Substitutions in a minibinder directed at a bacterial acylphosphatase

The binder covers a surface of the acylphosphatase from a Gammaproteobacteria bacterium that is formed by a glycine-containing loop, the start of the adjoining helix and the C-terminal segment. This surface presents two tryptophans and two arginines, and the 78-residue minibinder meets it with its second and third helices. All structures and binding effects described here come from computation rather than measurement.

Target sequence: MIEARKYTVSGLVQGVWYRRHAAEAATEIGIQGWVRNIPEGKVELLAKGDHEQFDQLQLALWKGSPMSNVTDVVFEPAEDFTAEGFTINWVEPPN

Starting binder sequence: QRRARGRRLTPAEERTFRRRLERILAQARRAPGDPAAARRLVLAFDRVVNEYAYYRDFRRIAEKYEDRLHKIFAGAEQ

Folding the sequences together gives this model.
């Protein structure tokens, strides 16, 4: 079953290529959506996939990028959305 | 409600956007193995892109330059 989730990642995750690594992992897994920097130094993902894909994403988000230090990864259900592939965003995309 | 998308970059705006990103790449090339410089320059890159992110054709440029910046710092990231 395909679900939408909103992930919030905390730690040293901005300015360390976190978004690039997250997008690469999501693309390899086959997850659709996007990743962006948000206030308070956090990273947010909007992701659409199945349970197995989300299990793989969880591991990748905790691993982060070589220069990152991830201290928390949480998610909540999200409203459905449309996306082609997985991208890095700099502003909140239109829903 | 969706907002109306912004207009396209004019040629002058595109040249300015590219020049600002090129300036960041030039700084990165002077210190490619410095993690502190890398973080500072990636954050500066994001600030420049955020200024242009409301133009509907900004992304092609931003993604190309992000990839180039990453390649400069790839050795420092290992």
């Amino acid at each position: 079953m395909i679900e939408a989730r909103k992930y919030t990642v905390s730690g040293l995750v901005q300015g360390v290529w976190y978004r690039r690594h997250a997008a690469e992992a999501a693309t390899e897994i086959g997850i659709q959506g996007w990743v962006r920097n948000i206030p308070e130094g956090k990273v947010e993902l909007l992701a659409k996939g199945d349970h197995e894909q989300f299990d793989q994403l969880q591991l990748a988000l905790w691993k982060g990028s070589p220069m990152s230090n991830v201290t928390d990864v949480v998610f909540e259900p999200a409203e459905d959305f449309t996306a082609e592939g997985f991208t890095i965003n700099w502003v909140e995309p239109p829903n | 409600q969706r907002r109306a998308r912004g207009r396209r970059l004019t040629p002058a705006e595109e040249r300015t956007f590219r020049r600002r990103l090129e300036r960041i790449l030039a700084q990165a090339r002077r210190a490619p193995g410095d993690p502190a410089a890398a973080r500072r320059l990636v954050l500066a890159f994001d600030r420049v892109v955020n200024e242009y992110a409301y133009y509907r054709d900004f992304r092609r440029i931003a993604e190309k330059y992000e990839d180039r910046l990453h390649k400069i710092f790839a050795g420092a990231e290992q």

In the starting model, binder helix 2 runs across the target loop around Gly15 and reaches target Arg19, Trp90 and Val91. Helix 3 lies against target Trp17, Arg20 and Trp90. Every substitution is made in the binder, and each variant is built on and compared with the running best, initially the starting design.

Variant 1. Ala62→Gly and Glu63→Pro alter helix 3, where Ala62 rests against target Trp90 and Glu63 only grazes it. The variant is likely a poorer binder than the running best and is not kept. No reliable bound arrangement emerges. Glycine adds flexibility and proline lacks a backbone amide hydrogen, so the pair may destabilize the helix.

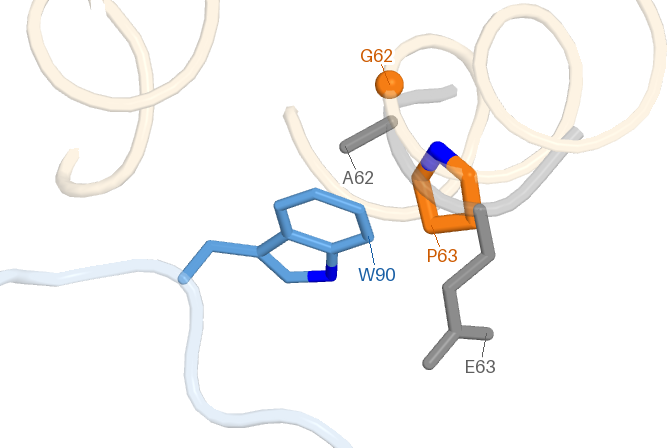
Ala62→Gly and Glu63→Pro beside target Trp90, with old side chains in gray, new ones in orange and target residues in blue. The close-ups each come from a single predicted structure, whose polar contacts are dashed; the text goes by what most predictions agree on, which may be fewer bonds.

Variant 2. Val49→Ala and Arg59→Ile replace a helix 2 residue touching target Trp90 and a helix 3 residue hydrogen-bonded to target Asn89 and the Ile88 backbone. Together they are predicted to hurt binding severely and are discarded. The binder cannot be placed with confidence. Alanine offers less nonpolar surface and isoleucine has no side-chain hydrogen-bonding group; either loss could matter.

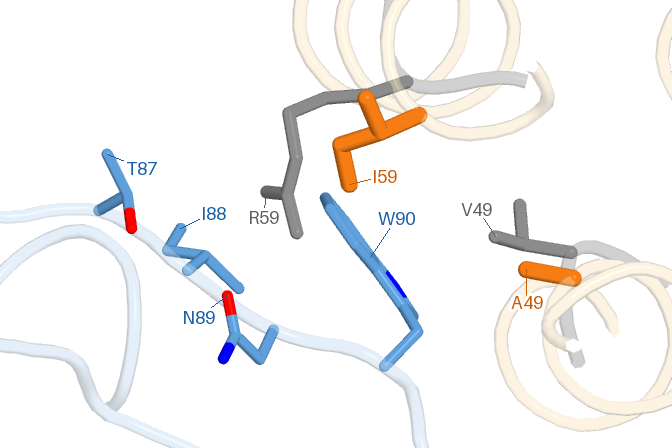
Val49→Ala and Arg59→Ile near target Ile88, Asn89 and Trp90.

Variant 3. Ala53→Ile enlarges a helix 2 residue that sits against target Val91. The predicted result is poorer binding, so alanine stays. Ile53 touches target Trp90 as well as Val91, but binder Tyr54 loses Val91 and binder Pro35 loses target Met67. The added bulk may displace the helix, costing contacts at both ends.

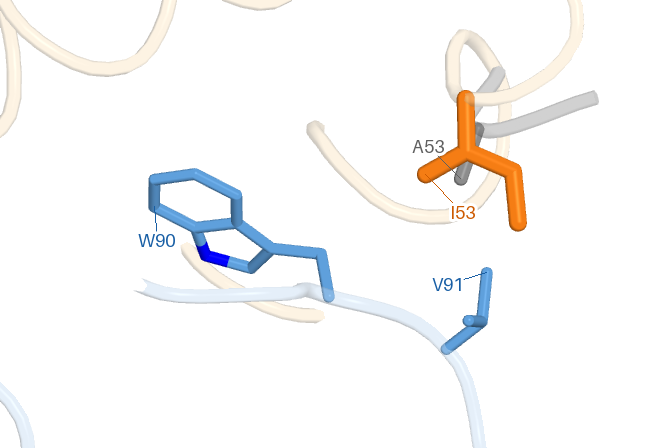
Ala53→Ile beside target Trp90 and Val91.

Variant 4. Phe45→Met and Asp46→Pro fall in helix 2. Phe45 brushes target Trp90, while Asp46 forms a salt bridge with target Arg19, hydrogen-bonds to Asn37 and Trp90, and lies against the Trp90 ring. This variant is expected to bind much more loosely and is dropped. Its position on the target is uncertain. Proline plausibly both removes the polar network and distorts the helix, although the methionine's share is unknown.

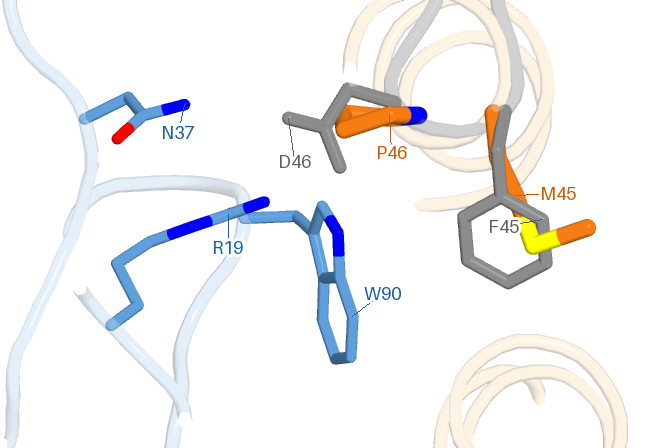
Phe45→Met and Asp46→Pro near target Arg19, Asn37 and Trp90, with the variant laid onto the earlier design's pose.

Variant 5. Arg59→Gln changes the helix 3 residue that hydrogen-bonds to target Asn89 and the Ile88 backbone. The variant is likely a better binder and becomes the running best. Gln59 keeps these bonds and also settles against target Trp90, although binder Tyr54 loses target Val91. The shorter, neutral amide appears to fit beside the ring while retaining the polar chemistry that isoleucine lacks.

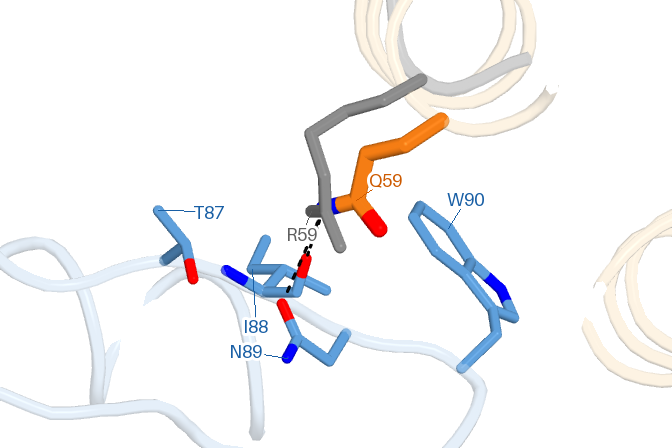
Arg59→Gln with target Ile88, Asn89 and Trp90.

Variant 6. Asn50→Leu and Glu66→Leu replace polar residues in helices 2 and 3. Asn50 skims target Trp90, whereas Glu66 touches target Trp17 and Trp90 and forms a salt bridge with Arg20. The pair is predicted to hurt binding and is not kept. Both leucines and binder Glu63 now contact Trp90, and Leu66 reaches target Ile88 but leaves Trp17 and Arg20. Extra nonpolar contact around Trp90 is apparently not enough, though neither substitution is isolated.

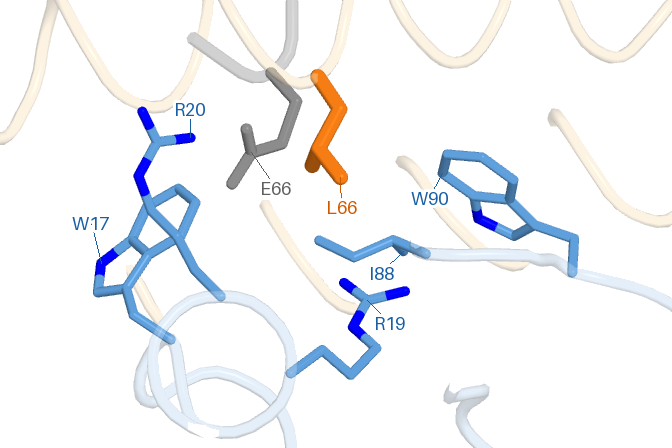
Glu66→Leu among target Trp17, Arg20, Ile88 and Trp90.

Variant 7. Glu63→Asp shortens a helix 3 side chain in marginal contact with target Ile88 and Trp90. The computed outcome is poorer binding, and glutamate stays. Asp63 hydrogen-bonds to Trp90, but binder Asp46 loses its bond to that residue and binder Gln59 loses its bond to target Asn89. The new bond seems to be a poor trade, and aspartate is also less favorable in helices.

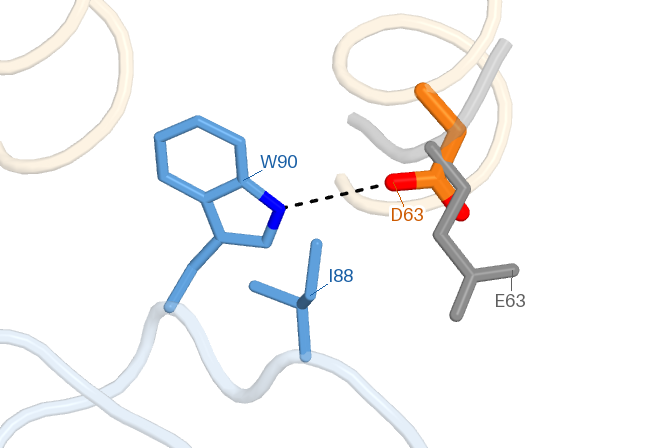
Glu63→Asp near target Ile88 and Trp90.

Variant 8. Ala53→Leu returns to the helix 2 position facing target Val91. This variant is modelled as binding far more loosely and is discarded. No dependable complex is obtained. Together with the isoleucine result, this suggests little room for a large side chain here.

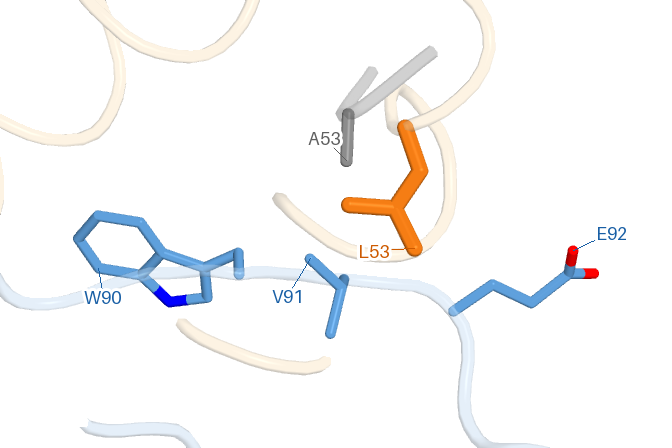
Ala53→Leu near target Trp90, Val91 and Glu92.

Variant 9. Arg2→Pro alters an N-terminal loop residue with no lasting target contact, and Glu66→Ser alters the helix 3 residue touching target Trp17, Trp90 and, through a salt bridge, Arg20. The variant is likely a much better binder and becomes the running best. Pro2 stays clear of the target, and Ser66 touches only Trp90. Binder Arg39 gains target Val16, and binder Asn50 hydrogen-bonds to the target Glu92 backbone. Meanwhile, binder Asp46 loses Trp90 and binder Gln59 loses its bond to target Ile88. A small residue at 66 may let the helices reseat in a way that glutamate and leucine do not, but a contribution from Pro2 cannot be excluded.

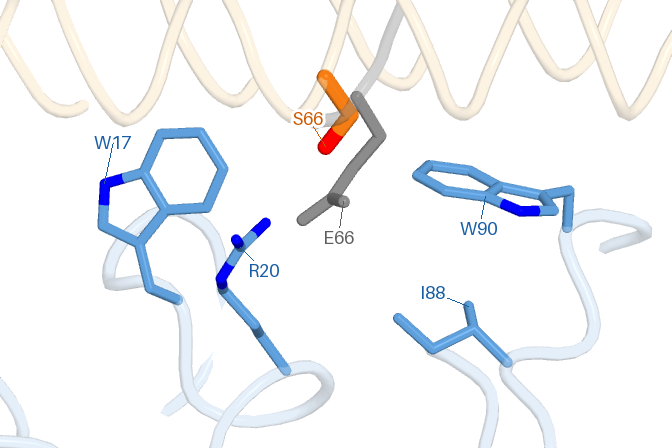
Glu66→Ser among target Trp17, Arg20, Ile88 and Trp90.

Variant 10. Leu43→Val and Asp46→Asn affect helix 2, where Leu43 covers target Gln14 and Gly15, and Asp46 pairs with target Arg19 and hydrogen-bonds to Asn37. They are predicted to hurt binding greatly and are dropped. The model finds no convincing placement. Asparagine, like proline earlier, removes the charge facing Arg19, but valine's shorter reach could also contribute.

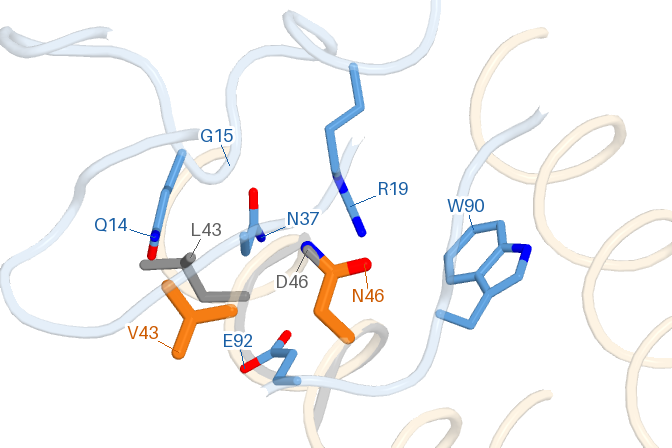
Leu43→Val and Asp46→Asn near target Gln14, Gly15, Arg19 and Asn37, with the variant laid onto the earlier design's pose.

Variant 11. Val42→Asn replaces a helix 2 residue lying against target Gly15 and Trp17, and Glu63→Asp shortens a side chain that grazes target Trp90. The net prediction is much poorer binding, and neither is kept. Asn42 retains valine's neighbors and hydrogen-bonds to the Gly15 backbone, while Asp63 bonds to Trp90. Binder Ala38 gains target Trp17 and Met67, binder Pro35 loses Met67, and binder Asp46 approaches the like-charged target Glu92. A polar amide in a nonpolar spot may compound the cost already seen for Asp63.

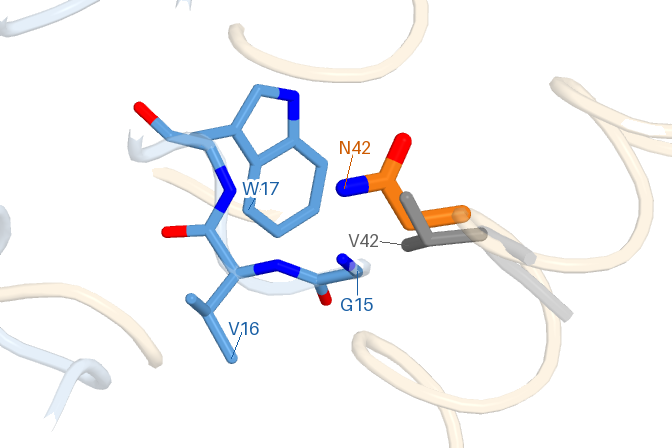
Val42→Asn with target Gly15, Val16 and Trp17.

Variant 12. Gln1→Pro changes the N-terminal residue, which touches target Trp34, and Val42→Asn again changes the contact with target Gly15 and Trp17. This variant is expected to bind more loosely and is set aside. Pro1 makes no persistent contact. Asn42 again bonds to the Gly15 backbone, with the same shifts at binder Pro35, Ala38 and Asp46. The recurrence suggests that asparagine moves helix 2 unfavorably, although it is never tested alone.

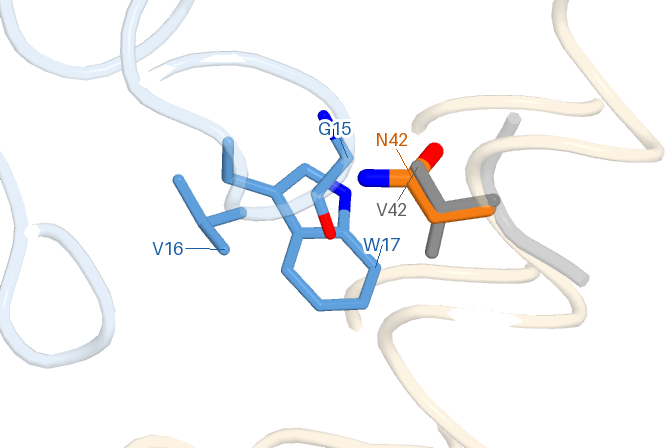
Val42→Asn beside target Gly15 and Trp17.

Variant 13. Ala38→Asn alters a helix 2 residue without stable target contact, and Glu63→Asp alters the slight contact with target Trp90. The variant is likely a much poorer binder and is discarded. Asn38 finds no partner, Asp63 bonds to Trp90, and binder Gln59 regains its bond to the target Ile88 backbone. These contacts do not explain the size of the decline; both new residues are weaker helix formers, which may contribute.

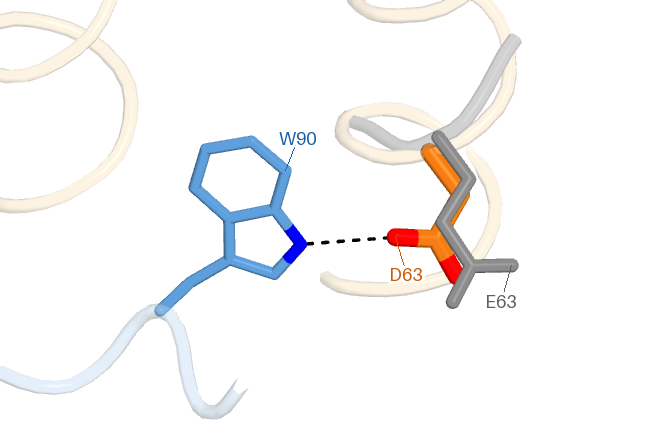
Glu63→Asp beside target Trp90.

Variant 14. Ala53→Gly and Leu69→Ile change a helix 2 contact with target Val91 and a helix 3 contact with target Trp17. The pair is predicted to hurt binding substantially and is not kept. Gly53 scarcely reaches Val91, while Ile69 still meets Trp17. Binder Glu63 gains target Trp90 and binder Glu77 gains target Pro66, but binder Pro35 loses target Met67. Alanine may be just the size that position 53 needs, though the branching of Ile69 could also strain its helix.

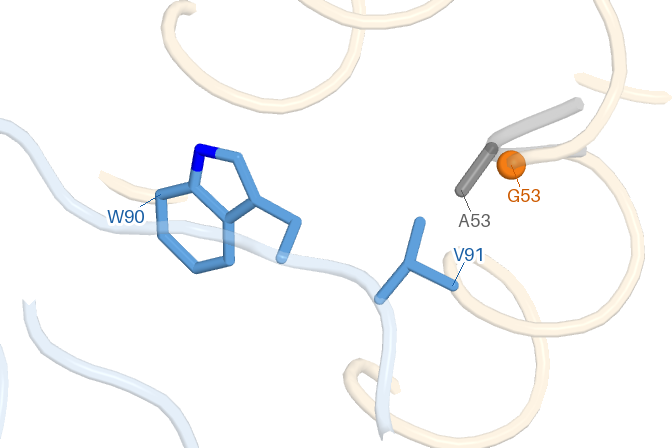
Ala53→Gly near target Trp90 and Val91.

Variant 15. Phe58→Leu removes a helix 3 aromatic ring that rests against target Trp90. The predicted result is essentially unaffected binding, and phenylalanine is retained. Leu58 only brushes target Val91, binder Val49 loses Trp90, and binder Asp46 nears the like-charged target Glu92. Binder Asn50 gains hydrogen bonds to Glu92 and the Trp90 backbone, which may offset those costs.

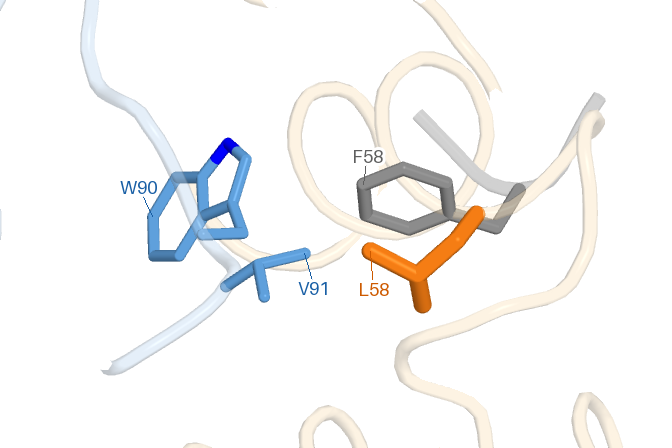
Phe58→Leu near target Trp90 and Val91.

Variant 16. Ala76→Leu and Glu77→Asp lie at the end of helix 3 and in the following loop, where neither original residue holds a target contact. This variant is expected to bind more tightly and becomes the running best. Asp77 lies against target Trp17, His21 and Pro66 and hydrogen-bonds to His21, while Leu76 lightly meets target Pro66 and Met67. Binder Pro35 loses Met67 and binder Leu69 loses Trp17. The pair appears to anchor the binder's tail, although the separate contributions are unresolved.

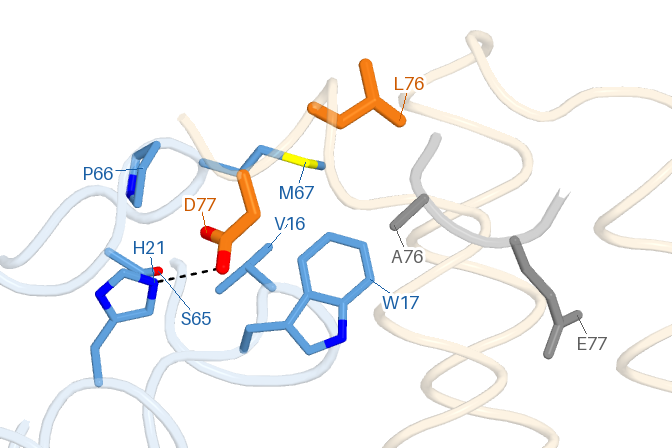
Ala76→Leu and Glu77→Asp near target Trp17, His21, Pro66 and Met67, with the old binder laid onto the new pose.

Variant 17. Gln78→Leu changes the C-terminal residue, which only skims target Pro66. The variant is likely a much poorer binder, and glutamine stays. The bound arrangement can no longer be assigned reliably. So slight an original contact does not account for so large an effect.

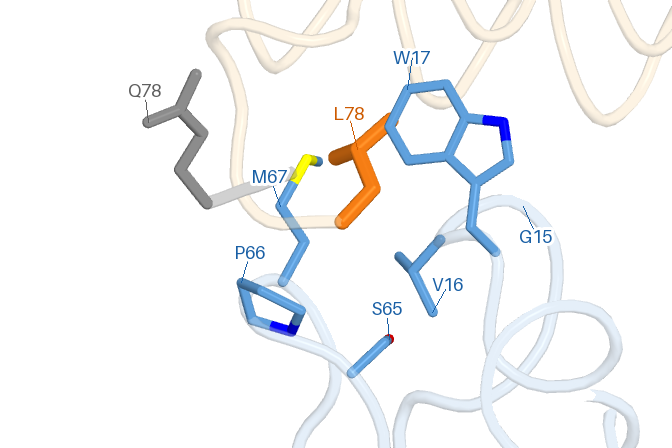
Gln78→Leu near target Ser65, Pro66 and Met67, with the variant laid onto the earlier design's pose.

Variant 18. Gln1→Pro and Arg3→Ala alter N-terminal loop residues that have no consistent target contact in the running best. They are predicted to leave binding about the same and are not carried forward. Pro1 grazes target Trp34, and Ala3 remains free. This segment seems peripheral, which lends indirect support to Asn42 as the liability in variant 12.

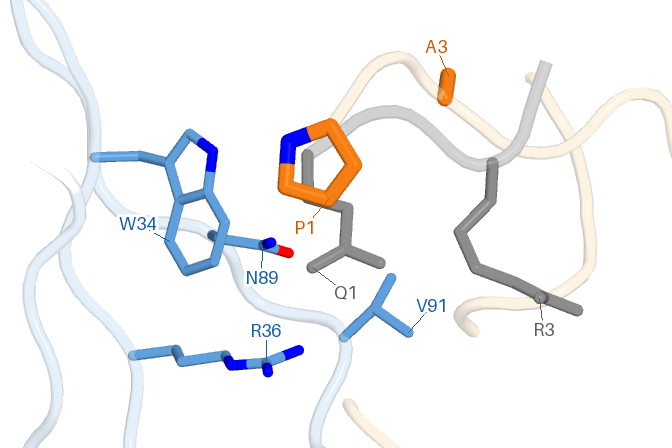
Gln1→Pro and Arg3→Ala, shown with target Trp34, Arg36, Asn89 and Val91.

Variant 19. Glu63→Asp is made alone in the current running best, where Glu63 has only fleeting contact with target Trp90. The computed outcome is poorer binding, so glutamate remains. Asp63 again hydrogen-bonds to Trp90, this time without other contact losses. The contacts leave the decline unexplained, but aspartate's lower helix propensity would fit every variant that carries it here.

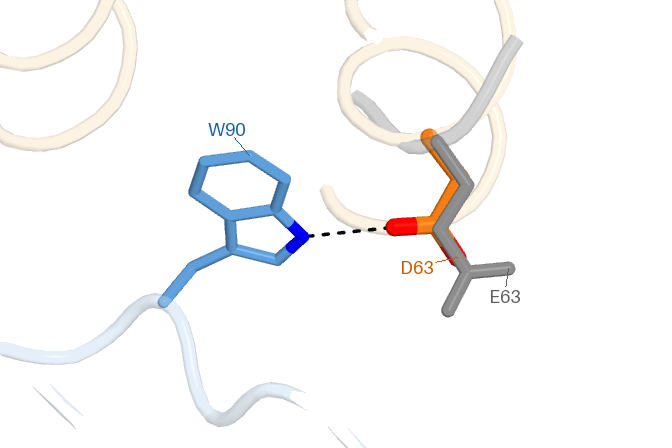
Glu63→Asp next to target Trp90.

The best design overall is variant 16, which carries Arg2→Pro, Arg59→Gln, Glu66→Ser, Ala76→Leu and Glu77→Asp. It is predicted to bind far better than the starting design, with a confidently modelled interface.

Final binder sequence: QPRARGRRLTPAEERTFRRRLERILAQARRAPGDPAAARRLVLAFDRVVNEYAYYRDFQRIAEKYSDRLHKIFAGLDQ

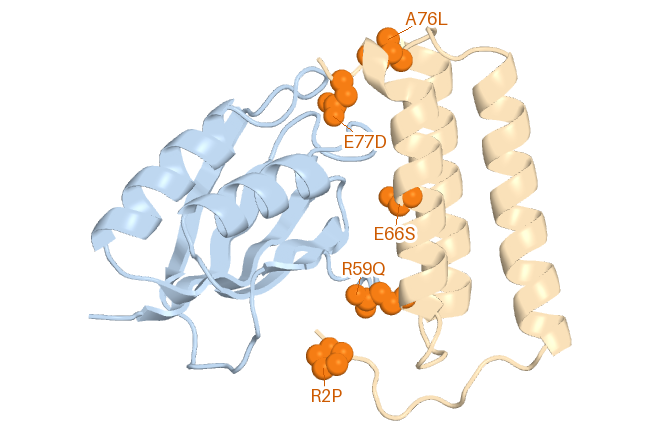
The whole final complex, with the target in pale blue, the binder in pale orange and side chains that differ from the start as orange spheres.

The predictions favor a binder that encloses both target tryptophans. Target Trp90 is surrounded by binder Phe45, Val49, Phe58, Gln59 and Ser66. Position 58 tolerates leucine, 59 does better with glutamine than arginine, and the best design has a small residue at 66. Target Trp17 meets binder Val42, His70, Phe73 and Asp77. Binder Arg39, Val42 and Leu43 cover the target loop around Gly15, with a nonpolar side chain apparently preferred at 42, and alanine suits position 53 opposite target Val91.

The favored polar contacts pair binder Asp46 with target Arg19 and Asn37, despite the nearby negative charge of target Glu92. They also link binder Asp67 to target Arg20, binder Asn50 to the Glu92 backbone, and binder Asp77 to target His21. The predictions disfavor bulk at binder position 53, aspartate at 63 and leucine at 78. On the evidence of paired substitutions, they also argue against losing the charge at 46 or placing proline or glycine within the contacting helices. An added hydrogen bond, as with Asn42 or Asp63, does not by itself improve predicted binding.